# Side-chain swaps in a minibinder for a MerR protein

The target is a MerR DNA binding protein from Eubacteriales.

Target sequence: MCELLNISRRSIQCYEKAGLMTPTTKNKYGHLLYDESAFHRAEMIRFLQQLGFKLREVKEIIDAPDDVIKEALEKRVDELEHEKVKMDQIMQEARDYIEKLS

Starting binder sequence: SSLSKLEKRLLKHLKKAKNIYEEYKKNKKISYEEYLDELLDAFDDIYIAIYTDSDDEEKMLNFIKYQAKEEDQELKQLFLKYMKEMNQ

Co-folded model of the target and the binder:
Amino acid sequence: MCELLNISRRSIQCYEKAGLMTPTTKNKYGHLLYDESAFHRAEMIRFLQQLGFKLREVKEIIDAPDDVIKEALEKRVDELEHEKVKMDQIMQEARDYIEKLS
Amino acid sequence: SSLSKLEKRLLKHLKKAKNIYEEYKKNKKISYEEYLDELLDAFDDIYIAIYTDSDDEEKMLNFIKYQAKEEDQELKQLFLKYMKEMNQ
Repeated sequence: MCELLNISRRSIQCYEKAGLMTPTTKNKYGHLLYDESAFHRAEMIRFLQQLGFKLREVKEIIDAPDDVIKEALEKRVDELEHEKVKMDQIMQEARDYIEKLS
Repeated sequence: SSLSKLEKRLLKHLKKAKNIYEEYKKNKKISYEEYLDELLDAFDDIYIAIYTDSDDEEKMLNFIKYQAKEEDQELKQLFLKYMKEMNQ
């Protein structure tokens, strides 16, 4: 399990409800039983969410071949770079205005 | 102003959470274990709606915080704790 993402048992249950994971087995008291593969899948879902994929987009790519996932990630990185450039431009406009007030 | 379809959906789930909270805190008509299970299920619905359908998640989170008015302050804090745990 990836410690960096802090996957919680609650998030796994939530992802299951969202249709991103197959229903897990419960004991007779309703307690969910998770195996190692469930934690690995939840870790991947969490990673994609942190990159900005909506849950419906995660559904489309999580079970795709590696080359499809790679292409999606490359496209997302390009989108993030574009957003970063836009934010830099907005910040420069603000700095220019601050200078005018000085 | 009119509410979007997403905002109406979020309010429906928030109302469910408010009802569950009041049934436990005000009336004690359900066990603590049932209360937590039902409350967290309602919070899951809010989380899924925001992260499936929102164009601006921070805007929708602020919408929910605003709709949890002053009389619902404890419920608001429980929701914020839930969100913190989900986003860790």

Every structure and binding effect described here is computed, not measured.

## L40N/T52V/Q88V

In the starting binder, Leu40 rests against target Arg10 and shares a backbone hydrogen bond with it. Thr52 has a similar bond to target Arg56, and Gln88 grazes target Asn6 and Arg46.

L40N/T52V/Q88V probably makes no difference to predicted binding, so the starting sequence remains the working design. Asn40 keeps the packing without the bond, Val52 meets target Ala18 and Leu55, and Val88 has no lasting partner. Binder Tyr47 and Tyr82 gain contacts, while Tyr51 lets go of target Leu55 and Asp53 loses its salt bridge. Gains and losses may cancel.

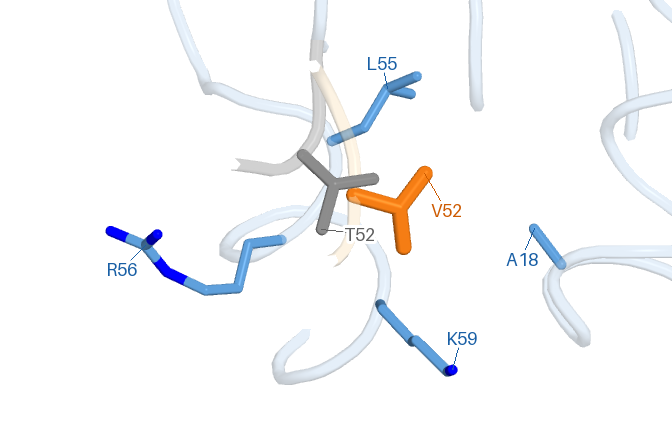
T52V beside target Ala18, Leu55, Arg56 and Lys59, with the old side chain gray, the new one orange and target residues blue. Dashes in these pictures mark polar contacts in a single prediction; the text goes by what most predictions agree on, which may be fewer bonds.

## D53E

Consider D53E, which lengthens a binder loop residue that forms a salt bridge with target Arg56.

Relative to the working design, predicted affinity is lowered, and the swap is dropped. No reliable bound structure emerges. Since the charge is preserved, the reach of the side chain may matter.

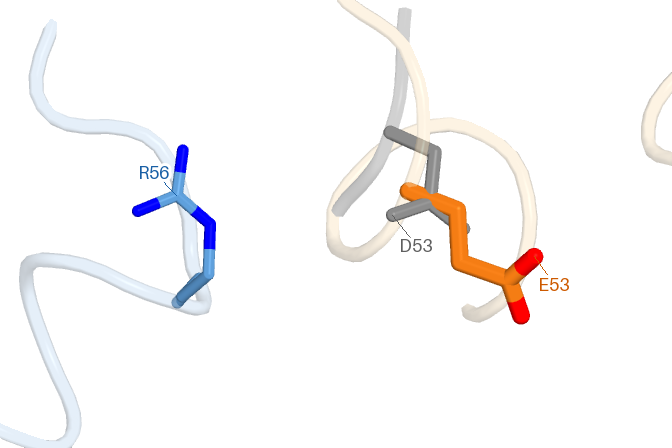
D53E with target Arg56.

## D45E

This swap adds a methylene group to Asp45, which pairs with target Lys17 from the binder's second helix.

Computationally, the variant binds far less favorably than the working design, so Asp45 stays. The binder cannot be placed with confidence, but a longer acid plausibly fits the salt bridge poorly.

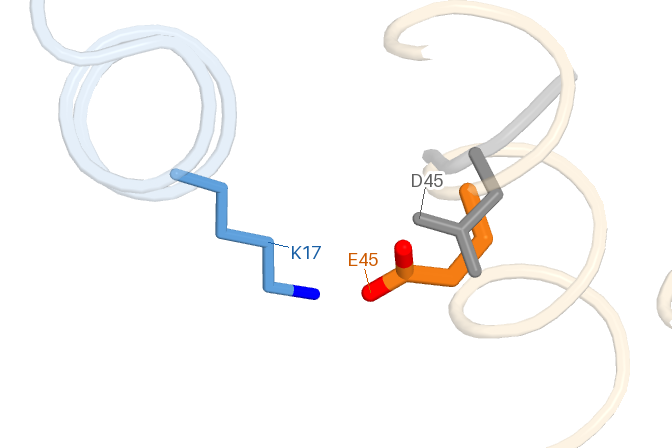
D45E with target Lys17.

## Y51F

Binder Tyr51 lies against target Leu55, and their backbones share a hydrogen bond.

With Y51F, modelled affinity stays about where it was, and tyrosine is retained. Phe51 makes both contacts, suggesting that the hydroxyl contributes little.

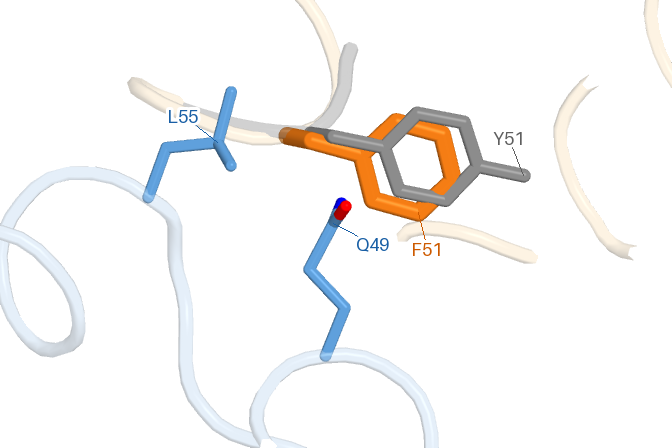
Y51F with target Gln49 and Leu55.

## D53Q/D55E/M86V

Binder Asp53 pairs with target Arg56, and Asp55 brushes target Lys54. Met86, in the binder's fourth helix, nestles against target Arg10, Ser11 and Cys14.

In this binder, D53Q/D55E/M86V sharply reduces predicted binding and is set aside. The bound arrangement is uncertain. Neutralizing the acid or trading methionine for short, branched valine could each hurt, but this variant cannot apportion blame.

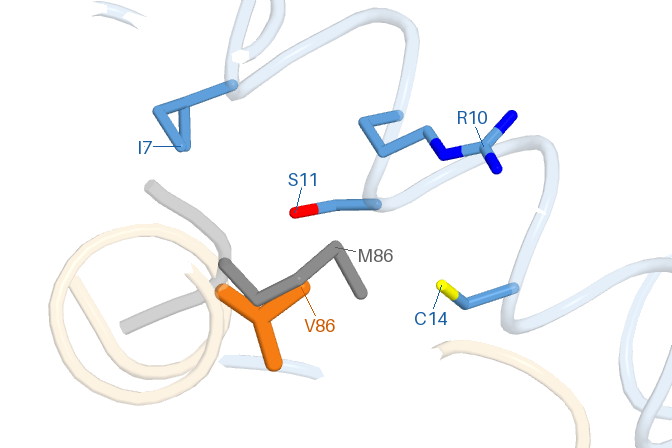
M86V with target Ile7, Arg10, Ser11 and Cys14.

## D41S

Asp41, in the binder's second helix, holds target Lys17 through a salt bridge and a backbone hydrogen bond.

In our computational screen, D41S is predicted to strengthen binding, and it enters the working design. Ser41 keeps the backbone bond and replaces the salt bridge with a hydrogen bond. With binder Asp45 already pairing with that lysine, a small neutral partner may suit it better than another acid.

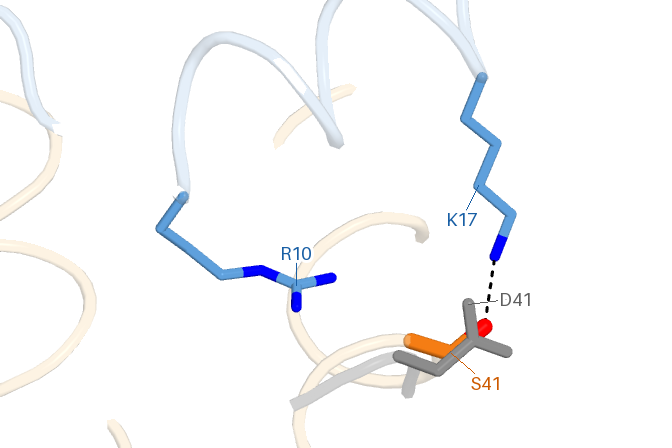
D41S with target Arg10 and Lys17.

## L40G

This swap removes the side chain of binder Leu40, which leans on target Arg10.

L40G probably has no effect on computed binding and is not adopted here. Gly40 only skims the arginine, so the leucine's packing appears dispensable.

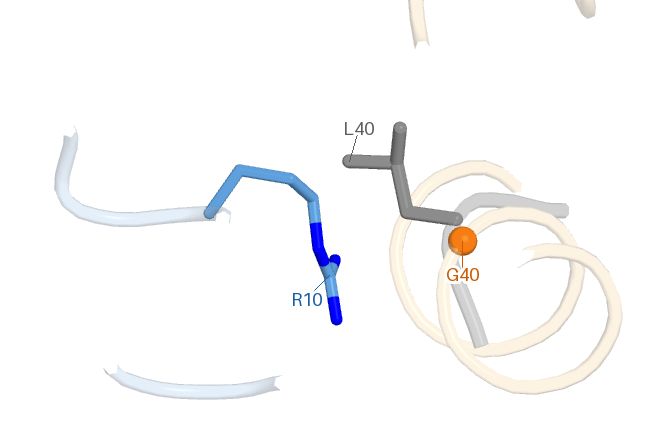
L40G with target Arg10.

## I48V/Y51F/M86L

Consider I48V/Y51F/M86L. Binder Ile48 sits against target Cys14, Lys17 and Ala18, and Tyr51 against target Leu55. Met86 covers target Arg10, Ser11 and Cys14, with a backbone hydrogen bond to target Arg46.

Expected affinity drops far below that of the working design, which is kept. There is no trustworthy complex to inspect. Because Y51F alone is tolerated, suspicion falls on the smaller Val48, the branched Leu86, or both.

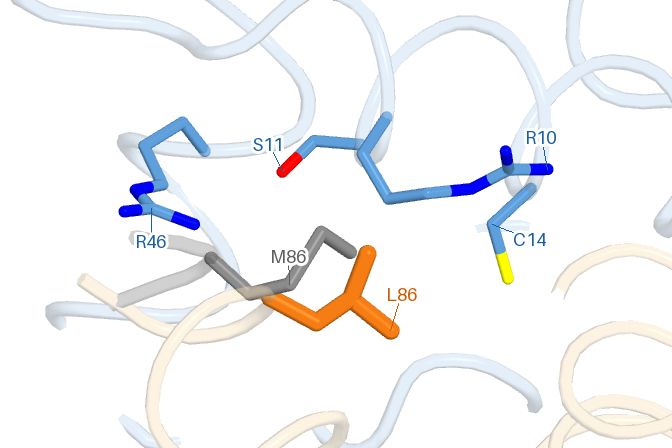
M86L with target Arg10, Ser11, Cys14 and Arg46.

## D53S

Here a small neutral residue replaces binder Asp53, the salt-bridge partner of target Arg56.

Computationally, this variant binds much less favorably than the working design and is discarded. Its placement is unresolved. As glutamate also fares poorly, the position seems to need both the charge and the length of aspartate.

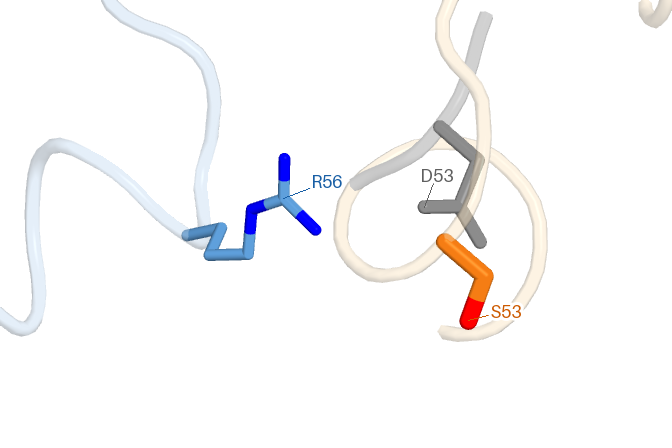
D53S with target Arg56.

## M86R

Binder Met86 lays a flexible, uncharged side chain across target Arg10, Ser11 and Cys14.

With M86R, predicted affinity falls steeply, and methionine stays. No dependable structure shows why, though a positive charge near target Arg10 and Arg46 would likely be repelled, and costly to bury.

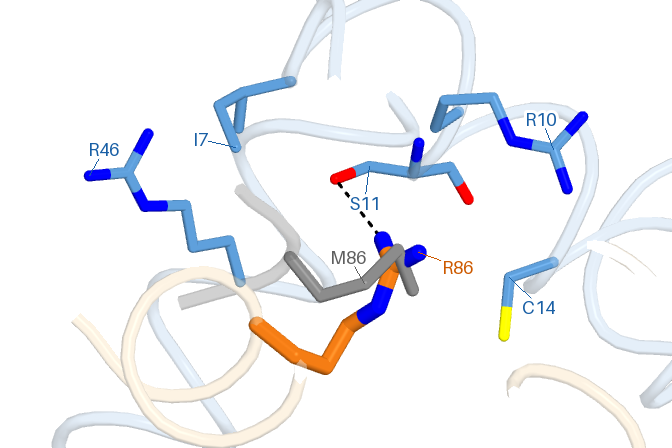
M86R with target Ile7, Arg10, Ser11, Cys14 and Arg46.

## L36M/L40G/T52Y

All three swaps lie in the binder's second helix. Leu36 has no persistent target contact, Leu40 touches target Arg10, and Thr52 makes a backbone hydrogen bond to target Arg56.

In this binder, L36M/L40G/T52Y boosts modelled binding, and all three are carried forward. Tyr52 spreads over target Leu55, Arg56 and Lys59, while Met36 and Gly40 only graze target Arg10. Binder Asp55 gains a backbone hydrogen bond to target Lys54. An aromatic ring can cover both a leucine and the hydrocarbon stems of basic residues, which could explain the gain, but no variant tests T52Y alone.

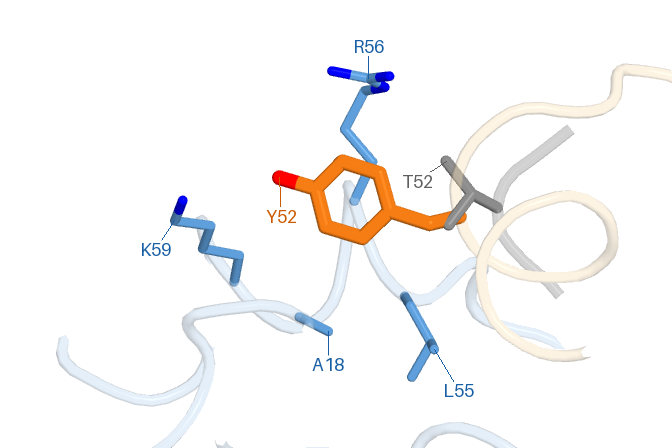
T52Y with target Ala18, Leu55, Arg56 and Lys59.

## E85N

Glu85, in the binder's fourth helix, touches target Ser8 and hydrogen-bonds to it.

E85N is predicted to leave binding essentially unchanged and is not kept. Asn85 hydrogen-bonds to target Ser8 and Ser11 and has a backbone bond to target Arg46. Binder Asp44 gains contact with target Lys17, but Met86 loses contact with target Arg10. The new hydrogen bonds may merely replace ones made with water.

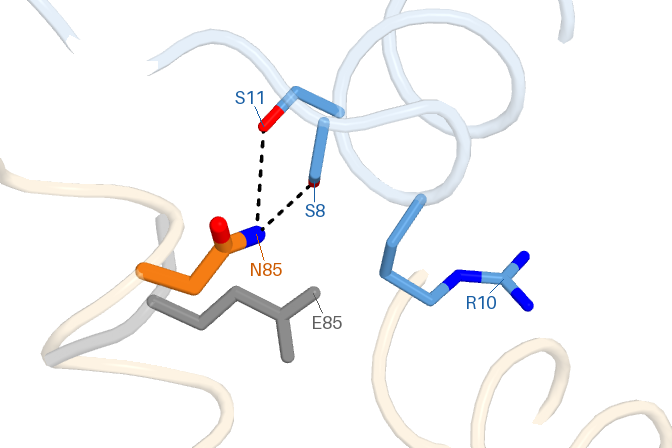
E85N with target Ser8, Arg10 and Ser11.

## R9E

This swap reverses the charge of Arg9, which sits in the binder's first helix without a stable target contact.

R9E probably improves binding, according to the prediction, and joins the working design. Glu9 has no regular partner on the target either. Elsewhere, binder Tyr52 gains a backbone-to-backbone bond with target Arg56, and Asp53 settles against that arginine. Tyr52 loses target Lys59, and binder Asp55 loses its bond to target Lys54. These shifts do not clearly explain the result, although a more negative binder may suit this basic surface.

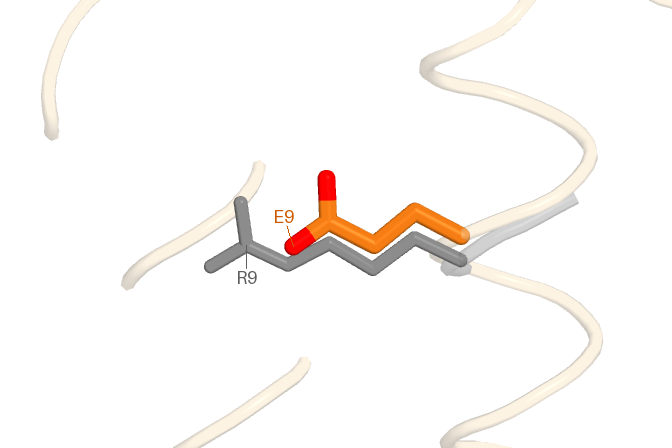
R9E, with no target residue near enough to draw.

## E57S

Consider E57S, in the binder's third helix. Glu57 forms a salt bridge with target Lys54 in the starting design but now only brushes it.

Relative to the working design, computed affinity is greatly lowered, so Glu57 remains. Ser57 makes no lasting target contact. Binder Ser54 loses its backbone bond to target Lys54, and the contact shifts that accompany R9E are reversed. The glutamate may help position the neighboring loop or attract the lysine from a distance.

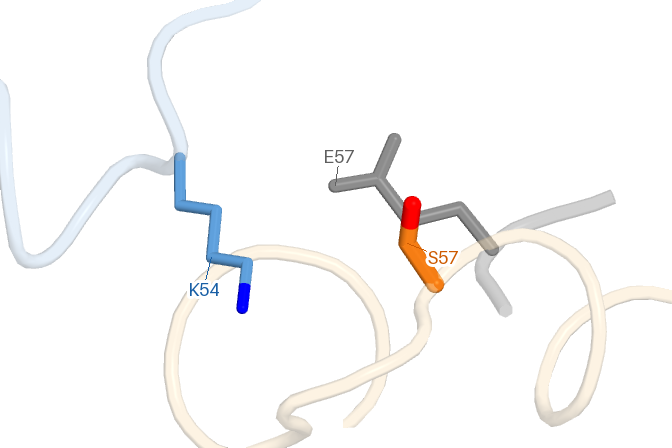
E57S with target Lys54.

## D44Q

Asp44, in the binder's second helix, forms a salt bridge with target Arg10 and rests on target Cys14.

Computationally, the binder carrying D44Q binds far less favorably than the working design, and the swap is rejected. Gln44 still touches the cysteine, but the salt bridge disappears, as does the backbone bond between binder Met86 and target Arg46. The lost charge pair is the likeliest cause.

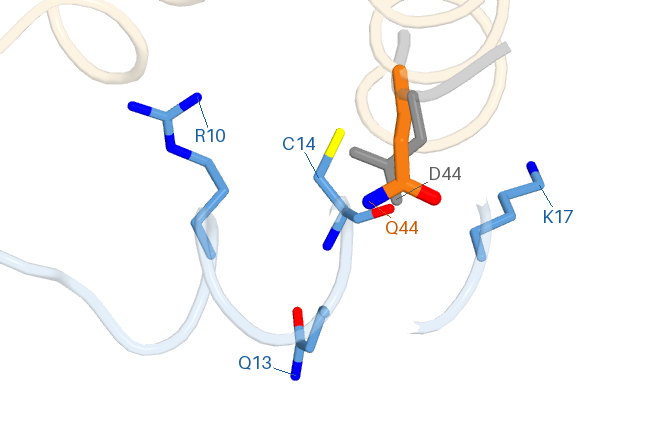
D44Q with target Arg10, Gln13, Cys14 and Lys17.

## Q73P

Gln73 lies in the binder's fourth helix and has no consistent contact with the target.

In our screen, Q73P is predicted to leave binding about the same and is left out. Pro73 also finds no partner, while binder Asn87 gains a backbone hydrogen bond to target Arg46. Proline often disrupts helices, and the contacts do not reveal why it is tolerated here.

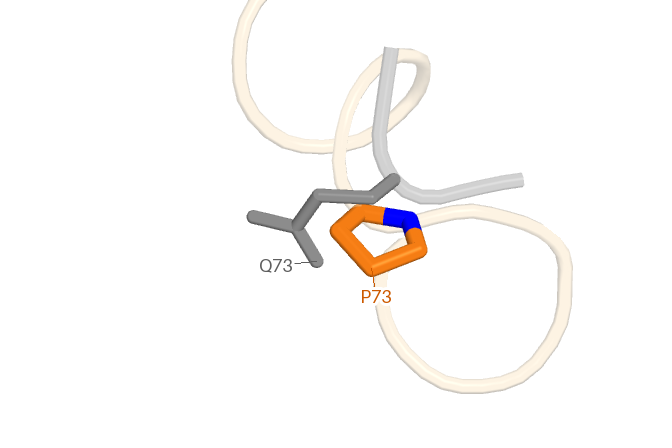
Q73P, with no target residue near enough to draw.

## The final design

The best design carries R9E/L36M/L40G/D41S/T52Y. It is predicted to bind far better than the starting binder, and its interface is modelled with confidence.

Final sequence: SSLSKLEKELLKHLKKAKNIYEEYKKNKKISYEEYMDELGSAFDDIYIAIYYDSDDEEKMLNFIKYQAKEEDQELKQLFLKYMKEMNQ

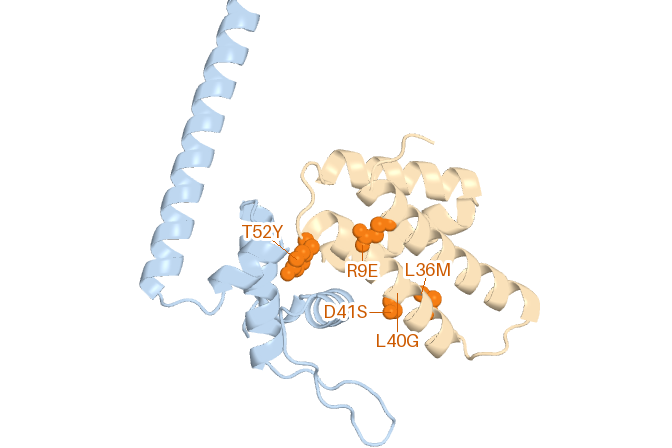
The final complex, with the target pale blue, the binder pale orange and side chains that differ from the start as orange spheres.

## What this target wants from a binder

The predictions favor short acids facing the target's basic residues: binder Asp44 for target Arg10, Asp45 for target Lys17 and Asp53 for target Arg56. They also favor glutamate farther out, at binder positions 9 and 57. Position 41 is an exception, where a small, neutral serine does better than aspartate.

Packing comes from binder Tyr47, Ile48 and Met86 around target Cys14, and from binder Tyr51 and Tyr52 at target Leu55, reinforced by backbone hydrogen bonds. Position 51 accepts tyrosine or phenylalanine, while the support for Tyr52 comes from a combined swap. Binder position 40 needs no large side chain.

The predictions argue against lengthening the binder's Asp45 or Asp53, neutralizing its Asp44, Asp53 or Glu57, and putting arginine at position 86. Valine at 48 and branched residues at 86 also call for caution, though they appear only alongside other swaps.